# A nanobody against PTS sugar transporter subunit IIABC

A lysine projects from a helix at this site, offering both a positive charge and a long hydrocarbon stem, with a strand running alongside. The target is PTS sugar transporter subunit IIABC from Mycoplasmopsis cynos, possibly a single domain of it, and the binder is a nanobody (VHH).

Target sequence: MNKMKKKIEHKKNTIYQVDDLPFKISTLNSYLGVENYRVIDSKPSRLNIEIKDIAKVDLEKIKKLKGVSGIFVKSSTISIILGVYTNSVYQALNNNKRG

Starting design: QVQLVESGGGLVQAGGSLRLSCAVSGRTSSITDVGWFRQAPGKEREFVAGILPLAGLTYVADSAKGRFTISRDNAKNSVYLQMDSLKPEDTALYYCAAAEEFSVDGYNRPENYDYWGQGTQVTVSS

Predicted starting complex, target first:
Amino acid sequence: MNKMKKKIEHKKNTIYQVDDLPFKISTLNSYLGVENYRVIDSKPSRLNIEIKDIAKVDLEKIKKLKGVSGIFVKSSTISIILGVYTNSVYQALNNNKRG
Amino acid sequence: QVQLVESGGGLVQAGGSLRLSCAVSGRTSSITDVGWFRQAPGKEREFVAGILPLAGLTYVADSAKGRFTISRDNAKNSVYLQMDSLKPEDTALYYCAAAEEFSVDGYNRPENYDYWGQGTQVTVSS
Repeated sequence: MNKMKKKIEHKKNTIYQVDDLPFKISTLNSYLGVENYRVIDSKPSRLNIEIKDIAKVDLEKIKKLKGVSGIFVKSSTISIILGVYTNSVYQALNNNKRG
Repeated sequence: QVQLVESGGGLVQAGGSLRLSCAVSGRTSSITDVGWFRQAPGKEREFVAGILPLAGLTYVADSAKGRFTISRDNAKNSVYLQMDSLKPEDTALYYCAAAEEFSVDGYNRPENYDYWGQGTQVTVSS
């Protein structure tokens, strides 16, 4: 796939993570849509989310959130590139989904 | 594999309209994003408009806002570029392009598109 020939390169497979959230998790929830998503997994620097209806997702506003350096869409999955914030957002989104 | 065939180009007077069509065939289910690019002689290929066919979400370059509209007919696997209020500076070879993955920040970069059509010429006379 020419568009994404290589992942962002690191000397290690891990990326330094901070505990702080870069934005209110409720803001991201509203941009993804109520009951519109399921967190799939967390990779180094990226968060993968399955979407029911991509038309309900506000991609432009998600891109502008602090700590977001990219968004990719493939089929019904979005990947949000969150760098050092990936784990904190992943955990908060999973906890919020249950609450 | 995915194939793209453009049509609808031609010669038109300034202020006129044209509708370009892009017929998408092959493994169309693998396509997330379809875009139109154009290239005038001596210039780099530039983004014009794009669409996420499943969402119906559209993106239009600043130079085309208010004048060009992109749409899709999912039953025909086709994408259309309606060009109104054409200007001589719109003269270019217009390409349809398709990508399996959509990049929110990279949608206007030709290198992010996997498949390309042959192009259709649009010429706008004064």

Numbering is sequential along each chain and follows no antibody scheme. All structures and effects on binding described here are inferred by computation, not observed in experiments.

In the starting design, the binder's CDR3 pairs with the target strand: Phe102 and Val104 form backbone hydrogen bonds with the target's Val73 and Ile71, respectively, while Glu101 and Ser103 rest against the target's Phe72. CDR1 reaches the target's Val73 and Ser75 through Thr32, and CDR2 meets the target's Ile54 through Ala55.

## CDR3 beside the target's Lys63

The first candidate carries Val104Ile. The binder's valine sits against the target's Leu59, Lys63 and Ile71. Predicted affinity increases, and the mutation is kept. Isoleucine retains the backbone bond and the contacts with Lys63 and Ile71, though not Leu59. Elsewhere, the binder's Tyr59 gains a hydrogen bond to the target's Glu60, and its Asp105 loses close packing with Lys63. The benefit may come from a small resettling of the interface.

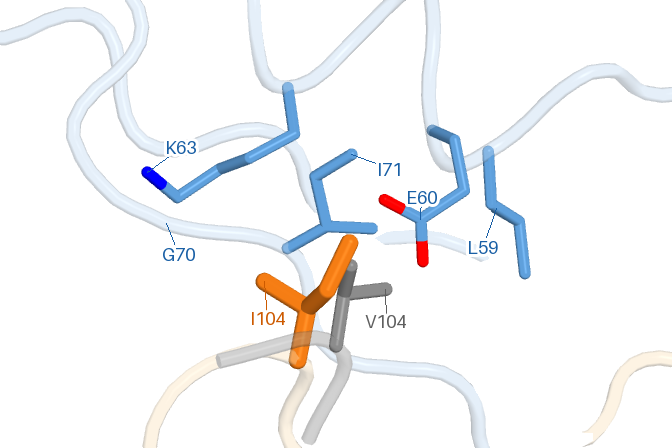
Val104Ile, with the old side chain in gray, the new one in orange, and the target's Leu59, Glu60, Lys63, Gly70 and Ile71 in blue. Dashes in these pictures mark polar contacts in a single prediction; some don't hold up in repeat predictions, and the text doesn't count them.

Asp105Phe replaces the binder's aspartate, which forms a salt bridge with the target's Lys63. This is predicted to strengthen binding and is carried forward. The ring lies against the target's Lys63, Ser69 and Gly70, and the binder's Glu101 picks up the target's Lys74. Glycine leaves the strand's surface open, and covering it along with the lysine stem is plausibly worth more than an exposed ion pair.

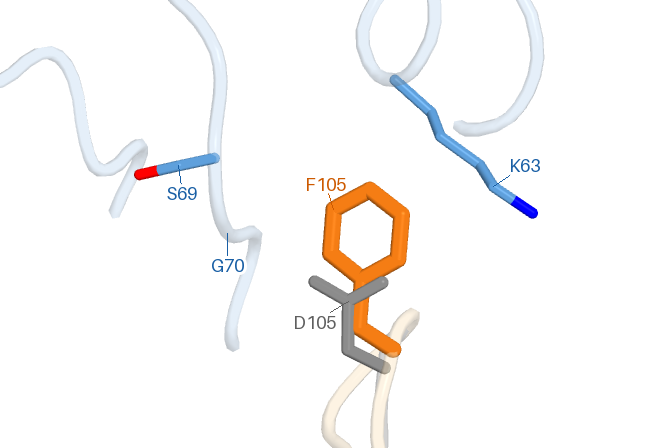
Asp105Phe beside the target's Lys63, Ser69 and Gly70.

## CDR2, alone and with CDR3

In Leu52Glu, the binder residue being replaced only grazes the target's Leu59. Predicted affinity decreases sharply, so leucine stays. The model finds no reliable placement for this candidate, leaving no new contacts to read. A charge near a hydrophobic patch may be costly to strip of water.

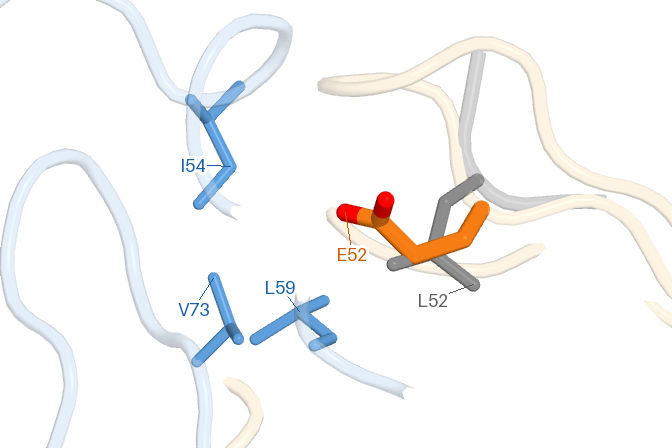
Leu52Glu laid onto the earlier design's pose, with the target's Ile54, Leu59 and Val73.

Leu54Phe changes a binder leucine that brushes the target's Ile54 and Ala55. The mutation is predicted to weaken binding and is dropped. The ring makes only faint contact with Ile54, so it seems to add hydrophobic bulk without burying it.

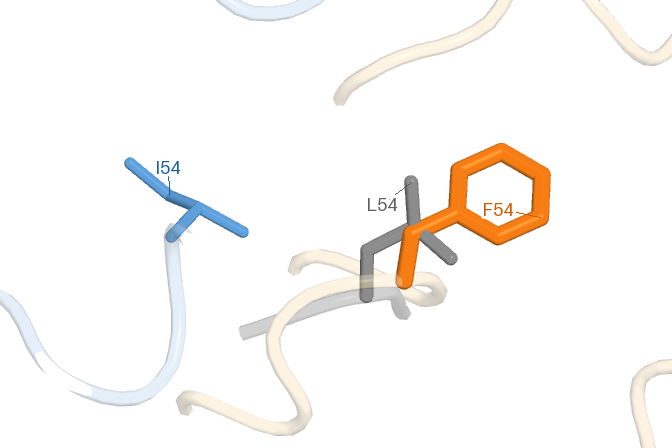
Leu54Phe near the target's Ile54.

The next candidate combines Ala55Val, Leu57Ile and Phe105Tyr. In the best design so far, Ala55 touches the target's Ile54, Leu57 its Leu59, and Phe105 its Lys63, Ser69 and Gly70. A large decrease in predicted affinity follows, and none of the mutations is kept. No dependable complex emerges. Branching near the CDR2 backbone or the added hydroxyl could disturb the fit, but their effects cannot be separated.

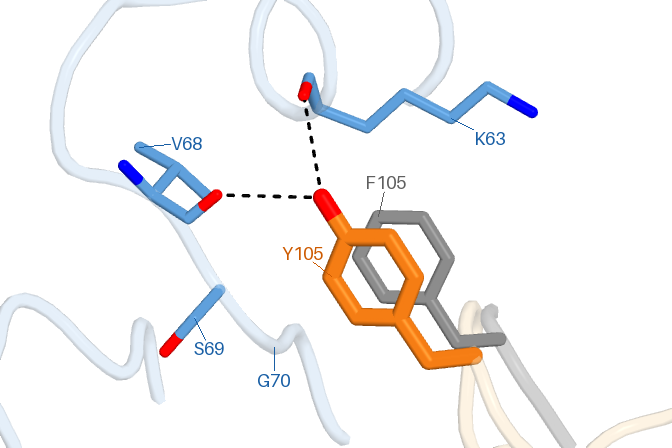
Phe105Tyr with the target's Lys63, Val68, Ser69 and Gly70.

Leu54Arg, Ile104Ala and Arg109Lys also arrive together. The binder's Leu54 skims the target's Ile54 and Ala55, Ile104 at this stage contacts the target's Leu59, Lys63 and Ile71, and Arg109 has no lasting partner. Predicted affinity increases, and all three mutations are carried forward. Arg54 lightly touches the target's Ser75, while Lys109 remains unengaged. Ala104 gives up Leu59 but keeps its other contacts and the backbone pairing, and its backbone gains a hydrogen bond to Lys63. Phe105 extends onto the target's Val68 and Ile71, while Glu101 leaves Lys74. A smaller residue at 104 may let CDR3 settle closer, though no single mutation can be credited.

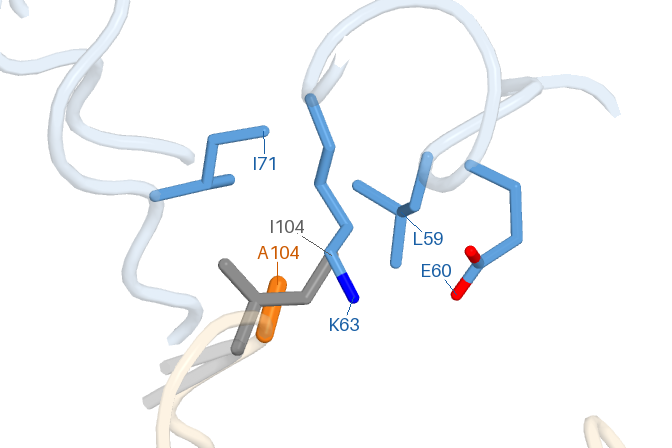
Ile104Ala among the target's Leu59, Glu60, Lys63 and Ile71.

## The paired strand and the loops around it

Ile31Val shortens a CDR1 side chain that has no consistent contact with the target. It is predicted to weaken binding greatly and is discarded. The binder can no longer be placed with confidence. Target contacts do not explain this, although isoleucine might support the loop from within.

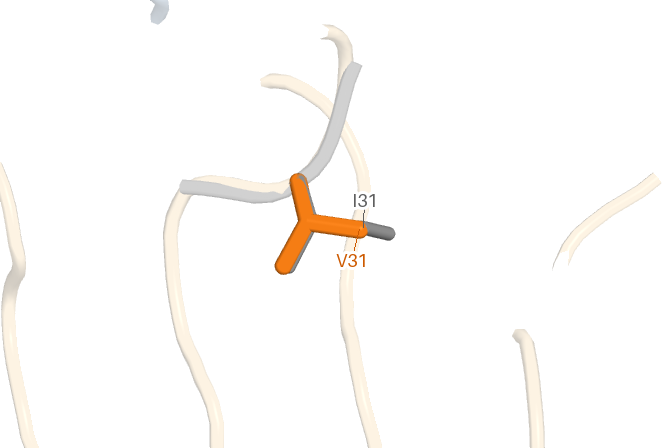
Ile31Val laid onto the earlier design's pose, with no target residue close enough to draw.

Phe102Ile alters the CDR3 residue that both leans on the target's Val73 and pairs with its backbone. Predicted affinity decreases steeply, and phenylalanine is retained. The candidate has no well-defined binding position. Isoleucine offers the same backbone groups, so the loss probably reflects side-chain shape or size.

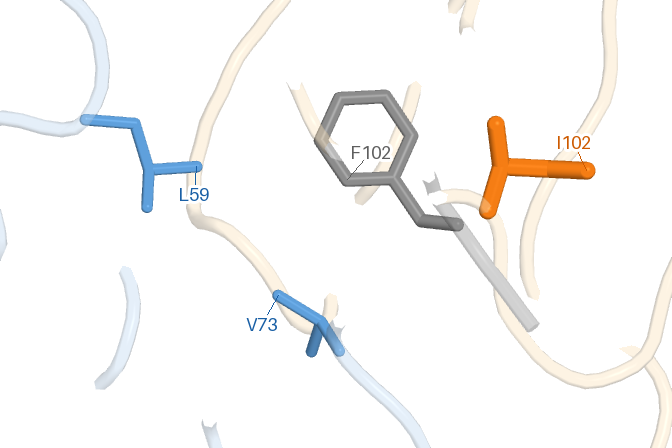
Phe102Ile laid onto the earlier design's pose, with the target's Leu59 and Val73.

Pro53Leu replaces a CDR2 proline with no regular partner on the target. Predicted affinity is essentially unchanged, and the best design so far keeps proline. Leucine finds no partner either, which suggests that this position has some freedom.

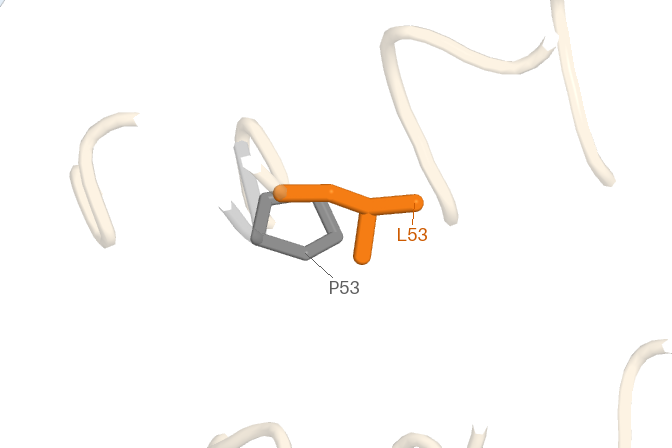
Pro53Leu, with no target residue near enough to show.

Phe102Leu tries another aliphatic side chain at the binder position facing the target's Val73. This too is predicted to weaken binding severely, and it is not adopted. Again the complex is uncertain. Since leucine and isoleucine branch differently yet fare alike, the broad, flat ring is probably what matters.

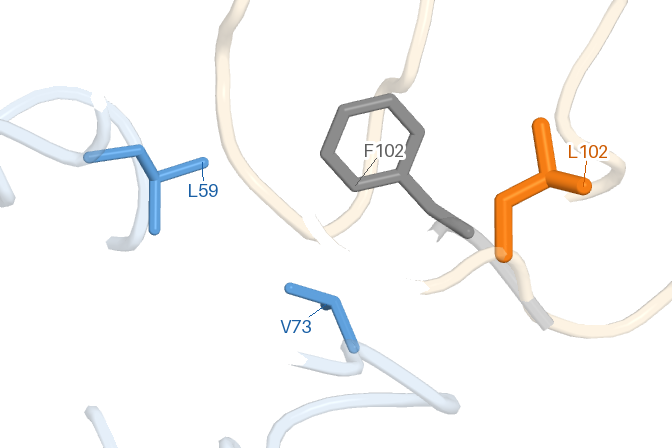
Phe102Leu laid onto the earlier design's pose, beside the target's Leu59 and Val73.

Phe105Ser exchanges the binder ring that spans the target's Lys63 and Val68 through Ile71 for a small polar group. The decrease in predicted affinity is large, so Phe105 stays. No convincing placement results, presumably because serine can neither cover this surface nor form the salt bridge that aspartate offers.

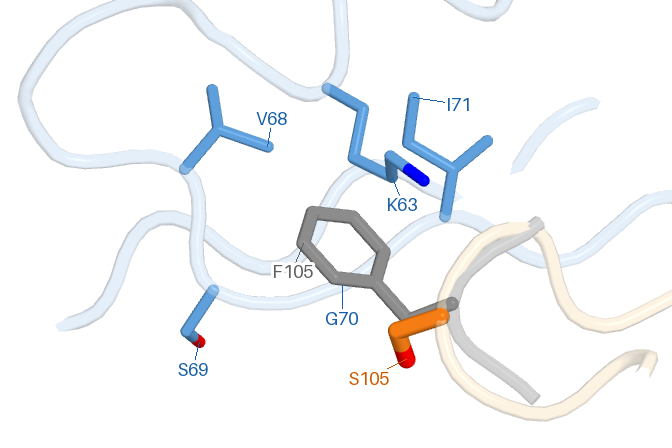
Phe105Ser with the target's Lys63, Val68, Ser69, Gly70 and Ile71.

## The margins of the interface

Leu57Ser affects a CDR2 leucine that now only brushes the target's Leu59. Predicted affinity decreases markedly, and the mutation is set aside. Serine makes no sustained contact, and the binder shifts on the target. The leucine may therefore help position the loops more than its light contact implies.

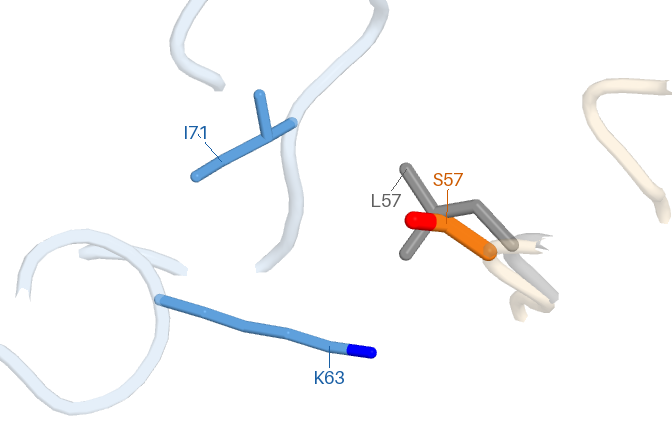
Leu57Ser, with the old binder laid onto the new pose, near the target's Lys63 and Ile71.

Asp33Phe changes a CDR1 residue with no persistent target contact. The mutation is predicted to strengthen binding and joins the best design so far. Phe33 has no persistent contact either, but others appear: the binder's Ala55 meets the target's Ala55, its Tyr59 again bonds to Glu60, and its Glu101 returns to Lys74. The effect looks indirect, perhaps arising from better packing among the binder's own loops.

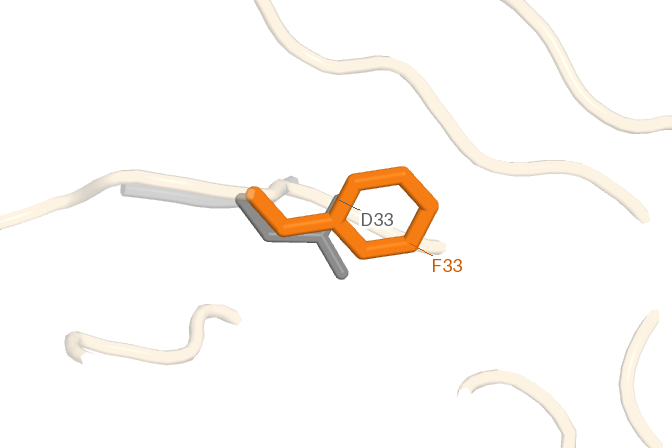
Asp33Phe, with no target residue within drawing range.

Phe105Ile puts a branched hydrophobic side chain where the binder's ring covers the target's Lys63 and Val68 through Ile71. Predicted affinity decreases by a wide margin, and the ring is kept. Isoleucine reaches only Lys63 and Gly70. The binder's Ala55 and Ala104 also lose their packing against the target's Ala55 and Lys63, respectively. Hydrophobicity alone apparently cannot replace the reach of phenylalanine.

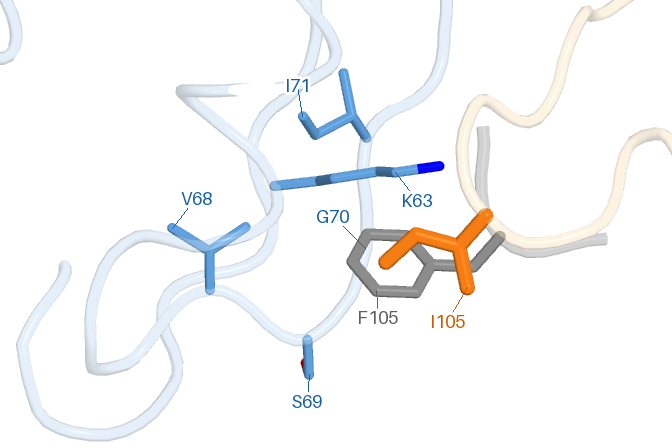
Phe105Ile against the target's Lys63, Val68, Ser69, Gly70 and Ile71.

Thr32Val swaps a hydroxyl for a methyl on the CDR1 residue resting against the target's Val73. Predicted affinity holds about level, so threonine remains. Valine touches both Val73 and Lys74, while the contact between the two chains' Ala55 residues lapses. The shared branched shape seems to count for more than the hydroxyl.

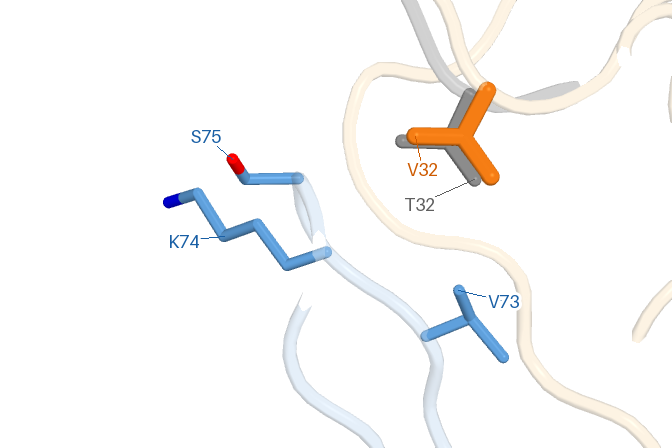
Thr32Val beside the target's Val73, Lys74 and Ser75.

Arg54Gln replaces the CDR2 arginine, which by now forms a hydrogen bond with the backbone of the target's Ser75. The mutation is predicted to leave binding much the same, and arginine stays. Glutamine loses that bond and merely grazes the target's Ile54, suggesting that neither the bond nor the charge contributes much.

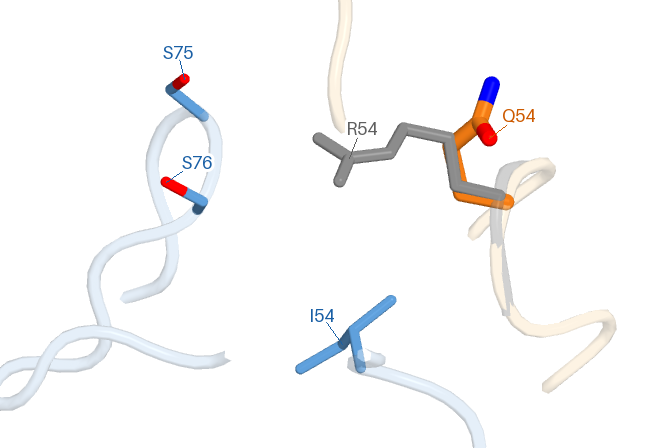
Arg54Gln near the target's Ile54, Ser75 and Ser76.

## The whole interface

The best design overall is the Asp33Phe candidate, which differs from the start by Asp33Phe, Leu54Arg, Val104Ala, Asp105Phe and Arg109Lys. Its predicted affinity is far higher than that of the starting design, and its interface is modelled with confidence.

Final design: QVQLVESGGGLVQAGGSLRLSCAVSGRTSSITFVGWFRQAPGKEREFVAGILPRAGLTYVADSAKGRFTISRDNAKNSVYLQMDSLKPEDTALYYCAAAEEFSAFGYNKPENYDYWGQGTQVTVSS

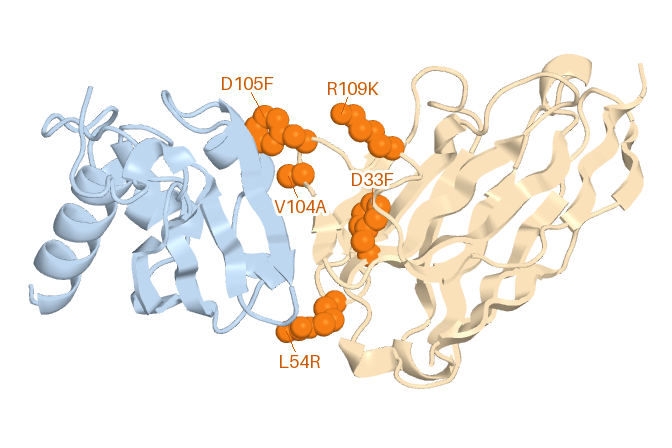
The final complex, with the target in pale blue, the binder in pale orange, and side chains that differ from the start as orange spheres.

The predictions favor a CDR3 whose backbone pairs with the target's Ile71 and Val73, with phenylalanine at binder positions 102 and 105. Phe102 rests on Val73, while Phe105 covers Lys63 and the stretch from Val68 to Ile71. Between them, position 104 accommodates nonpolar residues of different sizes, although alanine is tested only alongside other mutations. The binder's Glu101 and Ser103 against the target's Phe72, and its Tyr59 bonded to Glu60, add contacts whose alternatives remain untested.

Around this core, the predictions favor hydrophobic support from the binder's Ile31, Phe33, Leu52 and Leu57, even though these touch the target little or not at all. There is more latitude at binder position 32 (threonine or valine), 53 (proline or leucine) and 54 (arginine or glutamine). The changes to avoid are aliphatic replacements for either CDR3 ring, serine at 57 or 105, glutamate at 52, phenylalanine at 54, and shortening Ile31 to valine.